# Side-chain changes in a minibinder for a Bdellovibrionales RRM protein

A tyrosine stands out from one strand of the target, an RRM domain-containing protein from a Bdellovibrionales bacterium, and the first and third helices of a 90-residue minibinder gather around it. Nearby, a short binder strand pairs with a strand close to the target's C-terminus. Every structure and binding effect described here is predicted by computation, not measured.

Target sequence: MKVLIENLCSGVSNEDLSCLMGNLKGFVGTYLKKDKSGMSEGVGYALFETLLDGRRAILQCNGIKMHGREIKISPITEIPCSVVRGDFWR

Starting binder sequence: SSAEEGQALTQLVFLLSRLGFSEELIEEFLRKRRRFRRRGDRRASRIIRRLLRFGRRKGRALERGEKTIRISEAEVREIARLARRLIRMQ

This is the structural model for those sequences.
Amino acid sequence: MKVLIENLCSGVSNEDLSCLMGNLKGFVGTYLKKDKSGMSEGVGYALFETLLDGRRAILQCNGIKMHGREIKISPITEIPCSVVRGDFWR
Amino acid sequence: SSAEEGQALTQLVFLLSRLGFSEELIEEFLRKRRRFRRRGDRRASRIIRRLLRFGRRKGRALERGEKTIRISEAEVREIARLARRLIRMQ
């Protein structure tokens, strides 16, 4: 199950997210969305092995304070991006 | 670095989903990865490392919030071949 994480303080690292969620059953990993300068956009993603594992994680972690902010965690089906296939790109 | 591997794996799974892998196939992939890692299977480890390299490479674009992932047809074929190989291994 894919999970969207929002309202992250700019100081929250991928390791911080991983530590928060690392003891949850079925946790696979996280990553942070960064801007063009490499700074956090306050958005991250997580992956859980099953739908049930992800639903439990949301119930346990949504609204928890990280670095003084209440995080929002919700299910997501896909990241909003397109895939371009071809042999002429680098 | 368990957190770095988790990040790359998460990015890989998001890529697989965009390439048309069903949630069922992705769950089977994750089950096989866990099983083979527990066994210390060297062939599976090599396949997973190659797949994670794609996840890291394409994941940088996802981290930057780019709307488009650029991927060659050769890369699509290799990712699909490796992922299906892992799923079918005993």
């Amino acid at each position: 199950m894919k999970v969207l994480i929002e309202n992250l303080c700019s100081g929250v690292s991928n390791e911080d997210l991983s530590c928060l969620m690392g003891n949850l059953k079925g946790f696979v990993g996280t990553y942070l969305k960064k801007d063009k300068s490499g700074m956090s956009e306050g958005v991250g993603y997580a992956l859980f092995e099953t739908l049930l594992d992800g639903r439990r994680a949301i119930l346990q972690c949504n609204g928890i304070k990280m670095h003084g902010r209440e995080i929002k965690i919700s299910p997501i089906t896909e990241i909003p991006c397109s895939v371009v296939r071809g042999d002429f790109w680098r | 670095s368990s957190a770095e591997e988790g990040q790359a794996l998460t990015q890989l799974v998001f890529l697989l989903s965009r390439l048309g892998f069903s949630e069922e196939l992705i769950e089977e992939f994750l089950r096989k990865r866990r099983r083979f890692r527990r066994r210390g299977d060297r062939r599976a480890s090599r396949i997973i490392r190659r797949l994670l390299r794609f996840g890291r490479r394409k994941g940088r674009a996802l981290e930057r919030g780019e709307k488009t992932i650029r991927i060659s047809e050769a890369e699509v074929r290799e990712i699909a071949r490796l992922a299906r190989r892992l799923i079918r291994m005993q």

All changes are in the binder. Each variant is made from, and compared with, the reference: the best design so far, initially the starting binder.

1. Is p.Gln11Arg harmful or helpful to the complex? Neither: it is predicted to be roughly neutral, and the reference stays. In helix 1, arginine lies against target Tyr31 as glutamine does. Binder Gln7 loses its hydrogen bond to target Asn14 with no evident cost, which suggests that this bond matters little.

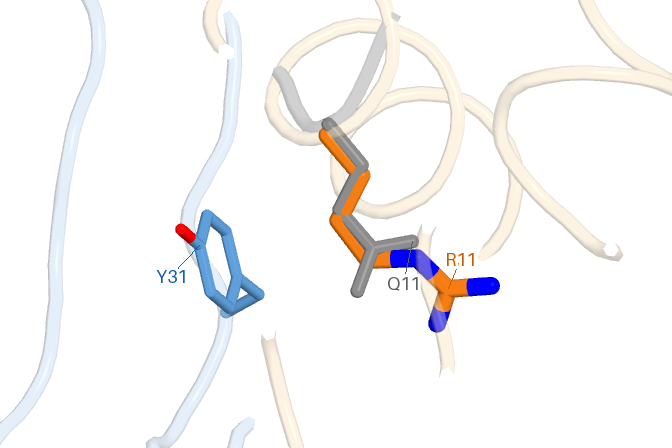
The p.Gln11Arg change beside target Tyr31, with the old side chain in gray, the new one in orange and the target residue in blue. In every panel, a dashed line is a polar contact in that particular model; the discussion ignores those that don't recur across predictions.

2. Could you say whether p.Gln7Trp is favourable for binding? No, it is predicted to be very unfavourable, and it is dropped. Tryptophan keeps this helix 1 position in contact with target Tyr31 but gives up the hydrogen bond to target Asn14. Binder Leu62 also loses its contact with Tyr31, so the bulky ring may disturb the way the helices fit around the tyrosine.

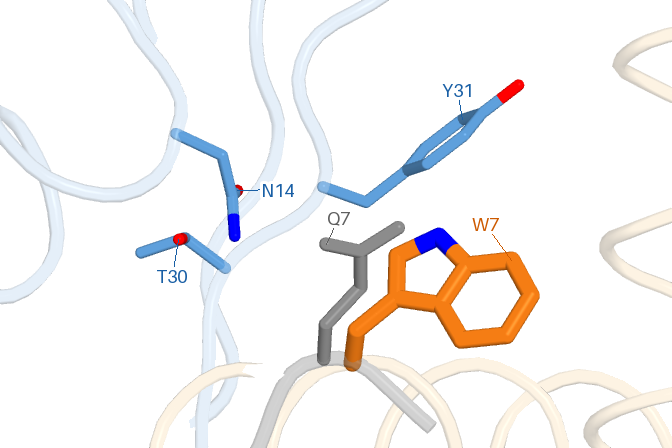
The p.Gln7Trp change with target Asn14, Thr30 and Tyr31.

3. Are p.Gln7Tyr, p.Phe14Leu and p.Leu30Phe together expected to enhance or reduce affinity? They are expected to reduce it greatly, and none is kept. In the reference, binder Gln7 meets target Asn14 and Tyr31, binder Phe14 sits among target Lys2, Tyr31, Tyr45 and Ile79, and binder Leu30, in helix 2, touches target Val28. The variant cannot be placed reliably on the target, so its contacts are unknown, and no single change can be blamed.

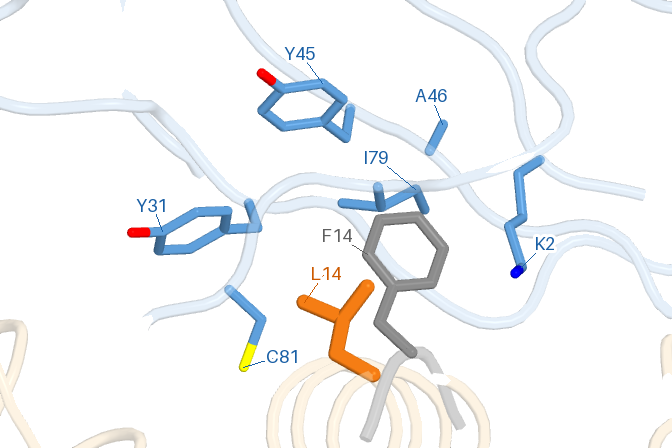
The p.Phe14Leu change with target Lys2, Tyr31, Tyr45, Ala46, Ile79 and Cys81.

4. Does p.Arg70Tyr give a stronger binder, a weaker binder or no change? It gives a stronger predicted binder, which becomes the reference. Arginine on the binder's strand only grazes target Val84 and Trp89, whereas tyrosine rests against both. An aromatic ring probably suits this nonpolar patch better than a flexible, charged side chain.

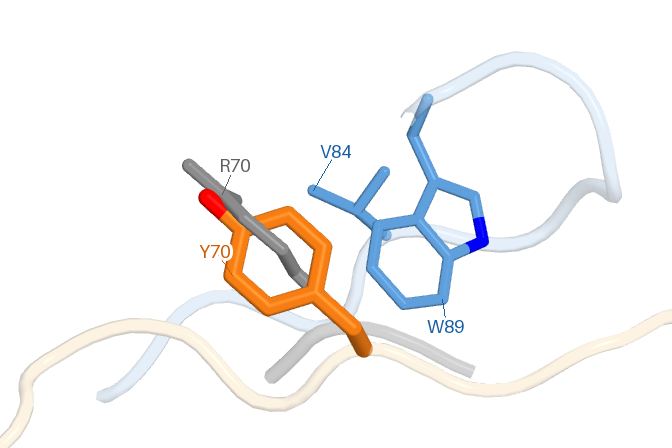
The p.Arg70Tyr change with target Val84 and Trp89.

5. Does p.Val76Ala harm or help the complex? Neither, in the prediction, so the reference keeps valine. Both side chains touch target Arg85 from helix 4, suggesting that valine's extra methyl groups add little here.

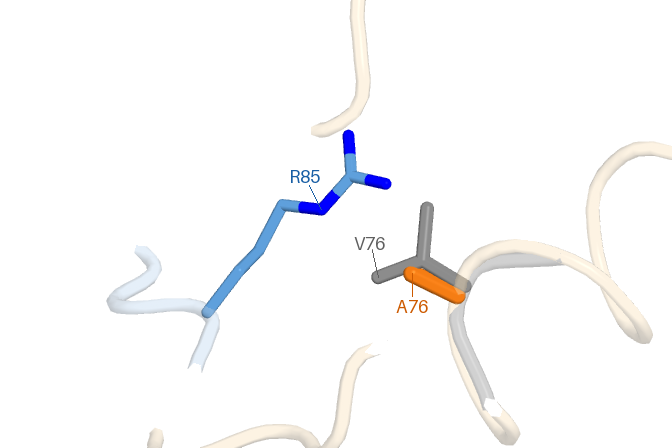
The p.Val76Ala change beside target Arg85.

6. Is p.Gln11Trp a favourable change for binding? No, the computed result is far worse, and the reference stands. Tryptophan still touches target Tyr31, and binder Glu73 gains a backbone hydrogen bond to target Asp87. However, binder Gln7, Leu30 and Leu62 lose their contacts with target Asn14, Val28 and Tyr31, respectively. The large ring seems to fit only at the expense of the surrounding packing.

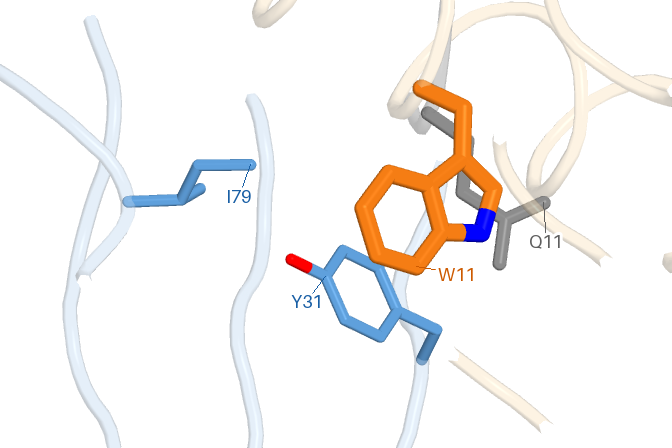
The p.Gln11Trp change with target Tyr31 and Ile79.

7. Should we expect p.Gln7Asn to raise or lower affinity? It is expected to lower it sharply, so glutamine stays. Asparagine, one methylene shorter, forms a hydrogen bond to the backbone of target Thr30 in place of the contacts with target Asn14 and Tyr31. Binder Leu30 comes away from target Val28, and binder Leu62 from target Tyr31. Keeping the amide is apparently not enough, and its reach may matter too.

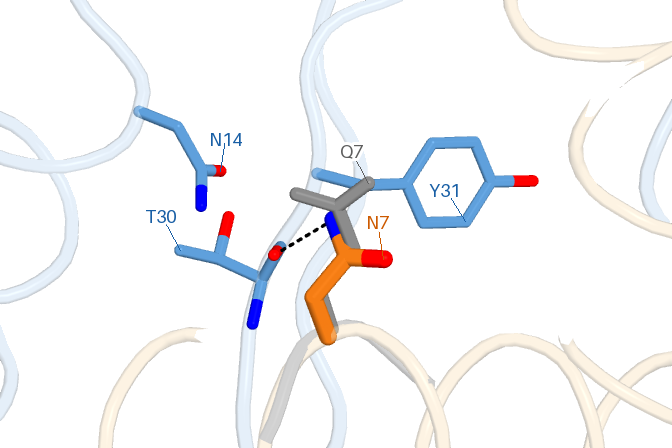
The p.Gln7Asn change with target Asn14, Thr30 and Tyr31.

8. Where does p.Ala80Leu belong: stronger binder, weaker binder or no change? It is predicted to be stronger, and Leu80 joins Tyr70 in the reference. Neither alanine nor leucine at this helix 4 position makes lasting contact with the target, so direct contacts do not explain the gain. Elsewhere, binder Arg18 adds a hydrogen bond to the backbone of target Ile79, perhaps because leucine adjusts the binder's own packing.

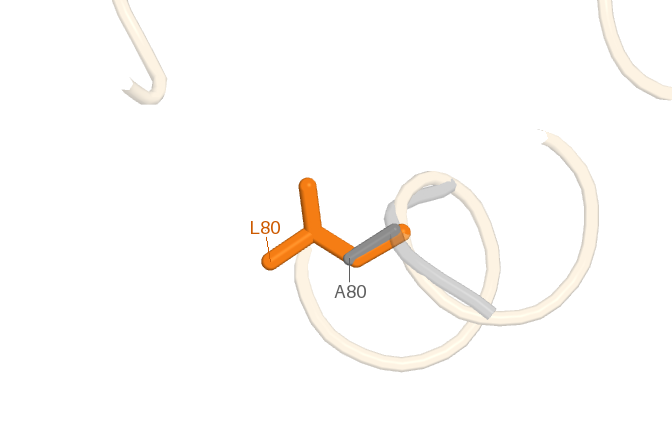
The p.Ala80Leu change, with no target residue near enough to be drawn.

9. Is p.Lys67Glu helpful or harmful to the complex? It is modelled as roughly neutral and is not carried forward. This loop residue forms a backbone-to-backbone hydrogen bond with target Ser82 before and after the change. The bond does not involve the side chain, which probably explains why reversing the charge is tolerated.

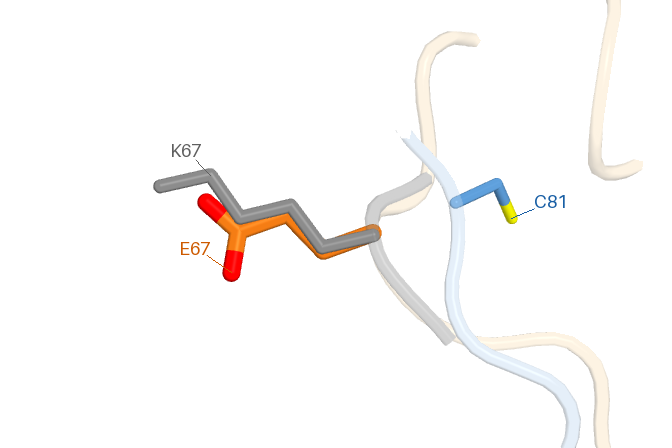
The p.Lys67Glu change beside target Cys81.

10. Would you call p.Gln11Met favourable for binding? No, it is predicted to be unfavourable, and it is set aside. Methionine stays against target Tyr31, which binder Glu63 now touches as well. But binder Thr10 and Phe14 lose their hold on that ring, and binder Leu62 leaves target Ile79. As with tryptophan, a more hydrophobic residue at position 11 appears to unsettle its neighbours.

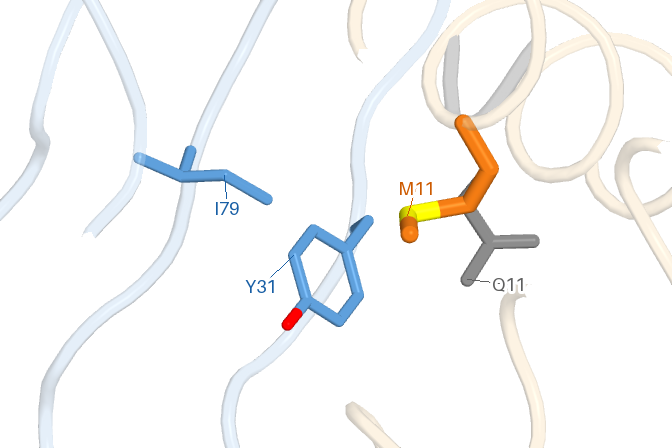
The p.Gln11Met change with target Tyr31 and Ile79.

11. Is the combination of p.Gly6Ser, p.Tyr70His and p.Val76Ile expected to enhance or reduce affinity? A large reduction is expected, and the reference is unchanged. In helix 1, where glycine hardly meets the target, serine forms a hydrogen bond to the backbone of target Val28. Isoleucine keeps the contact with target Arg85. Histidine retains target Val84 but loses Phe88 and Trp89, which the tyrosine reaches in the current reference. Losing that aromatic packing is a plausible cause, though other contacts also shift and the changes are not tested separately.

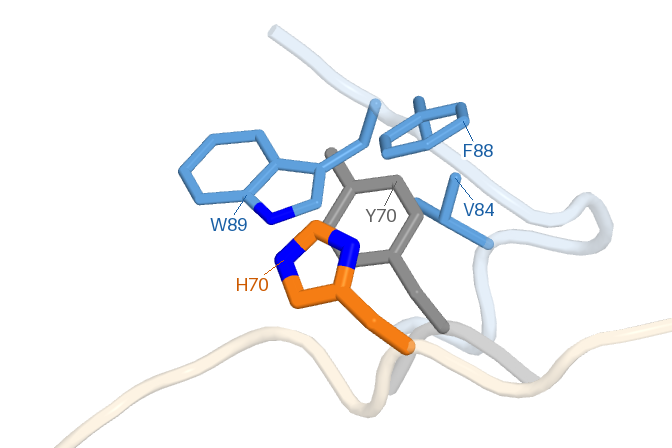
The p.Tyr70His change with target Val84, Phe88 and Trp89.

12. Does p.Ser45Glu make binding stronger, weaker or no different? Predicted binding is about the same, and serine stays. This helix 3 position has no persistent contact with the target in either form, so the added charge probably has little to act on at the interface.

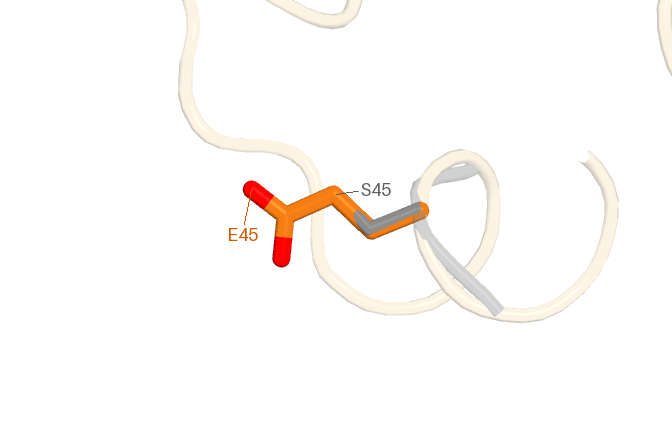
The p.Ser45Glu change, with no target residue close enough to show.

13. Does p.Leu62Ile help or harm the complex? It harms the modelled complex and is not kept. From helix 3, leucine reaches target Tyr31, Ile79 and Cys81, while isoleucine touches only Ile79. A new backbone hydrogen bond between binder Gly65 and target Lys34 does not make up the difference. The two side chains are isomers, so shape is the likely issue: isoleucine branches nearer the backbone and seems less able to span this patch.

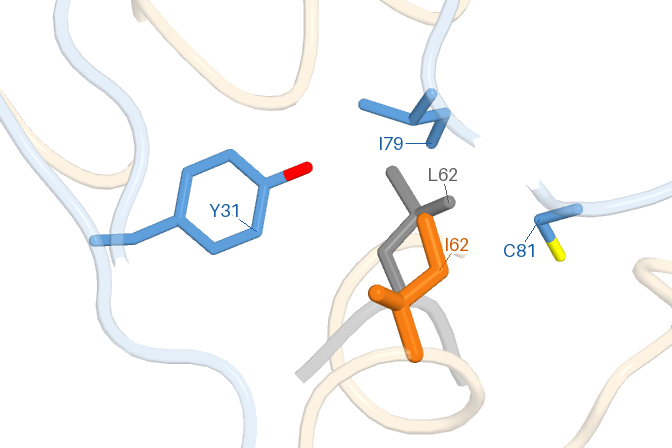
The p.Leu62Ile change with target Tyr31, Ile79 and Cys81.

14. Could you say whether p.Arg18Ile, p.Arg34Pro and p.Arg64Lys together favour binding? No, they are predicted to be strongly unfavourable, and all are dropped. Isoleucine in helix 1 touches target Ile79 and Val83, but cannot form arginine's salt bridge to target Glu78 or its hydrogen bonds to the backbone of target Ile79 and Cys81. Proline removes the salt bridge to target Glu49 and may distort helix 2. Position 64, in helix 3, only skims the target either way. The lost charge pairs are a reasonable explanation, but each change's share is unknown.

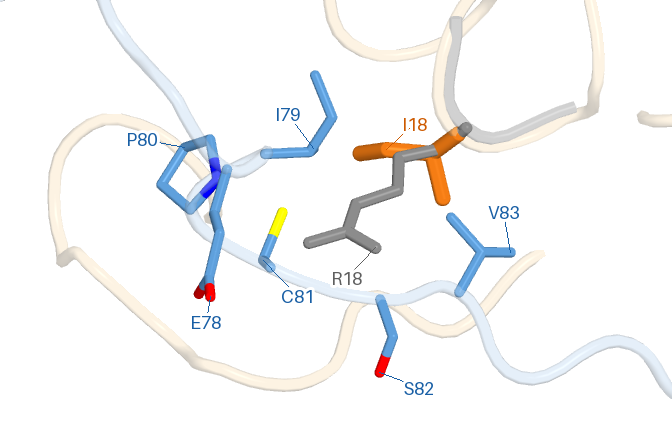
The p.Arg18Ile change with target Glu78, Ile79, Pro80, Cys81, Ser82 and Val83.

15. Is p.Phe14Arg expected to increase or decrease affinity? It is expected to decrease it greatly, so phenylalanine stays. In the reference, its ring nestles among target Lys2, Tyr31, Tyr45 and Ile79. With arginine, no dependable bound arrangement emerges. A positive charge is probably a poor match for a largely nonpolar pocket bordered by a lysine.

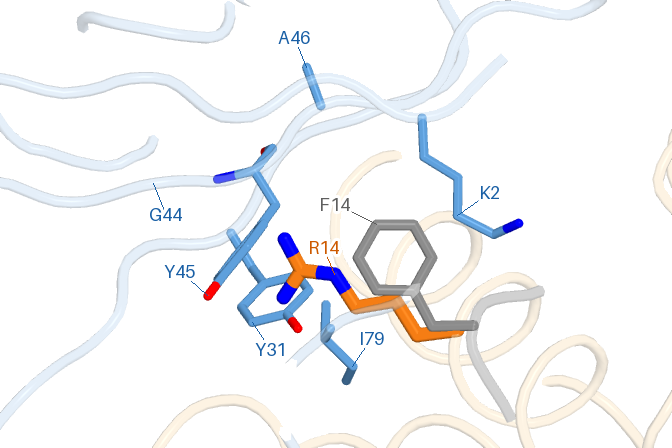
The p.Phe14Arg variant laid onto the earlier design's pose, with target Lys2, Tyr31, Gly44, Tyr45, Ala46 and Ile79.

16. How would you sort p.Gln11Lys, p.Ala74Arg and p.Val76Ala together: stronger binder, weaker binder or no change? The prediction is a stronger binder, and all three enter the reference. Lysine keeps the contact with target Tyr31, and alanine at position 76 keeps the one with target Arg85. At position 74, in helix 4, alanine just brushes target Asp87 and arginine finds no regular partner. Binder Thr10, Phe14 and Leu19 gain packing against target Gly29, Leu47 and Arg85, respectively, while binder Gln7 loses its bond to target Asn14 and binder Ile69 leaves target Val83. The new packing may account for the gain. Although p.Val76Ala alone is neutral in variant 5, no single change can be credited here.

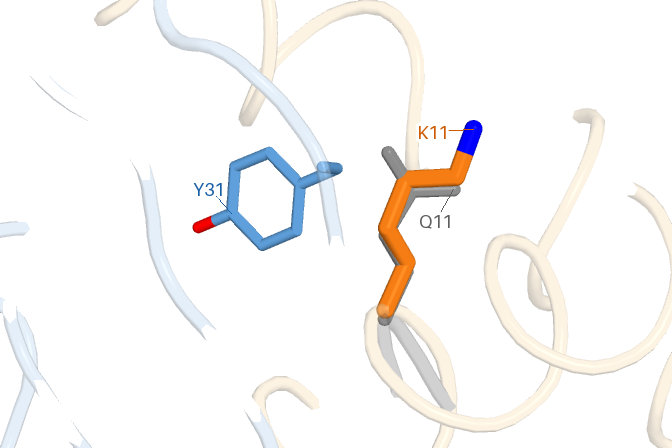
The p.Gln11Lys change beside target Tyr31.

17. Is p.Val13Ala harmful or helpful to the complex? Neither: the computed result is about level, and the reference keeps valine. Alanine in helix 1 still touches target Leu47. Binder Thr10 trades target Gly29 for Ala46 in its packing, and binder Phe14 trades target Leu47 for Ile76. Binder Ser17 gains a hydrogen bond to the backbone of target Thr77, while binder Gln7 leaves target Tyr31. These shifts appear to cancel out.

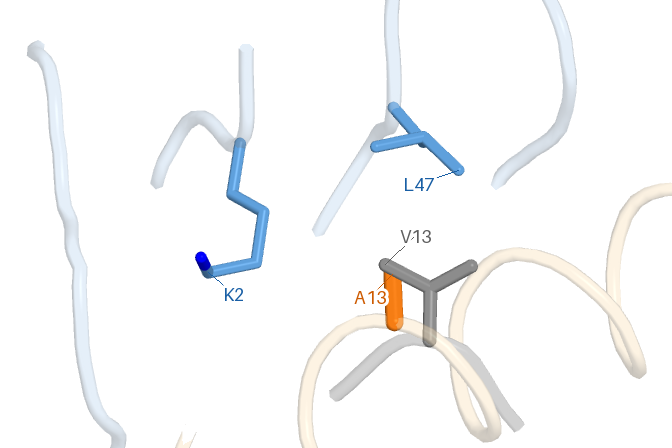
The p.Val13Ala change with target Lys2 and Leu47.

The best design overall is variant 16, which carries p.Gln11Lys, p.Arg70Tyr, p.Ala74Arg, p.Val76Ala and p.Ala80Leu. It is predicted to be far better than the starting binder, and its interface is modelled with confidence.

Final binder sequence: SSAEEGQALTKLVFLLSRLGFSEELIEEFLRKRRRFRRRGDRRASRIIRRLLRFGRRKGRALERGEKTIYISEREAREILRLARRLIRMQ

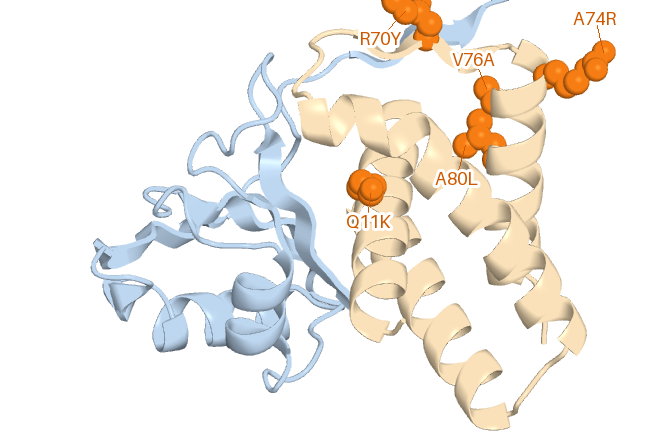
The whole final complex, with the target in pale blue, the binder in pale orange and the side chains that differ from the start as orange spheres.

What does this target want from a binder? The predictions favour a close fit around target Tyr31, with binder Phe14 filling the adjoining pocket and binder Leu62 spanning target Tyr31, Ile79 and Cys81. Every variant seen to separate that leucine from the tyrosine fares worse. Glutamine is preferred at binder position 7, although its hydrogen bond to target Asn14 appears dispensable. Binder position 11 accepts a long polar or positive side chain: glutamine, arginine or lysine.

Along the target's C-terminal stretch, the favoured designs keep the backbone pairing of binder residues 67, 69 and 71, and set a tyrosine at binder position 70 against target Val84 and the nearby aromatic residues. They also retain salt bridges from binder Arg18, Arg34 and Glu73 to target Glu78, Glu49 and Arg85, respectively. Leucine is favoured at binder position 80 despite lying off the contact surface, while positions 13, 45, 67 and 76 tolerate the single changes tried.

In the binder, the predictions argue against tryptophan or asparagine at position 7, tryptophan or methionine at 11, arginine at 14 and isoleucine at 62. With less certainty, because the evidence comes from combined changes, they also discourage histidine at 70 and giving up the arginines at 18 and 34.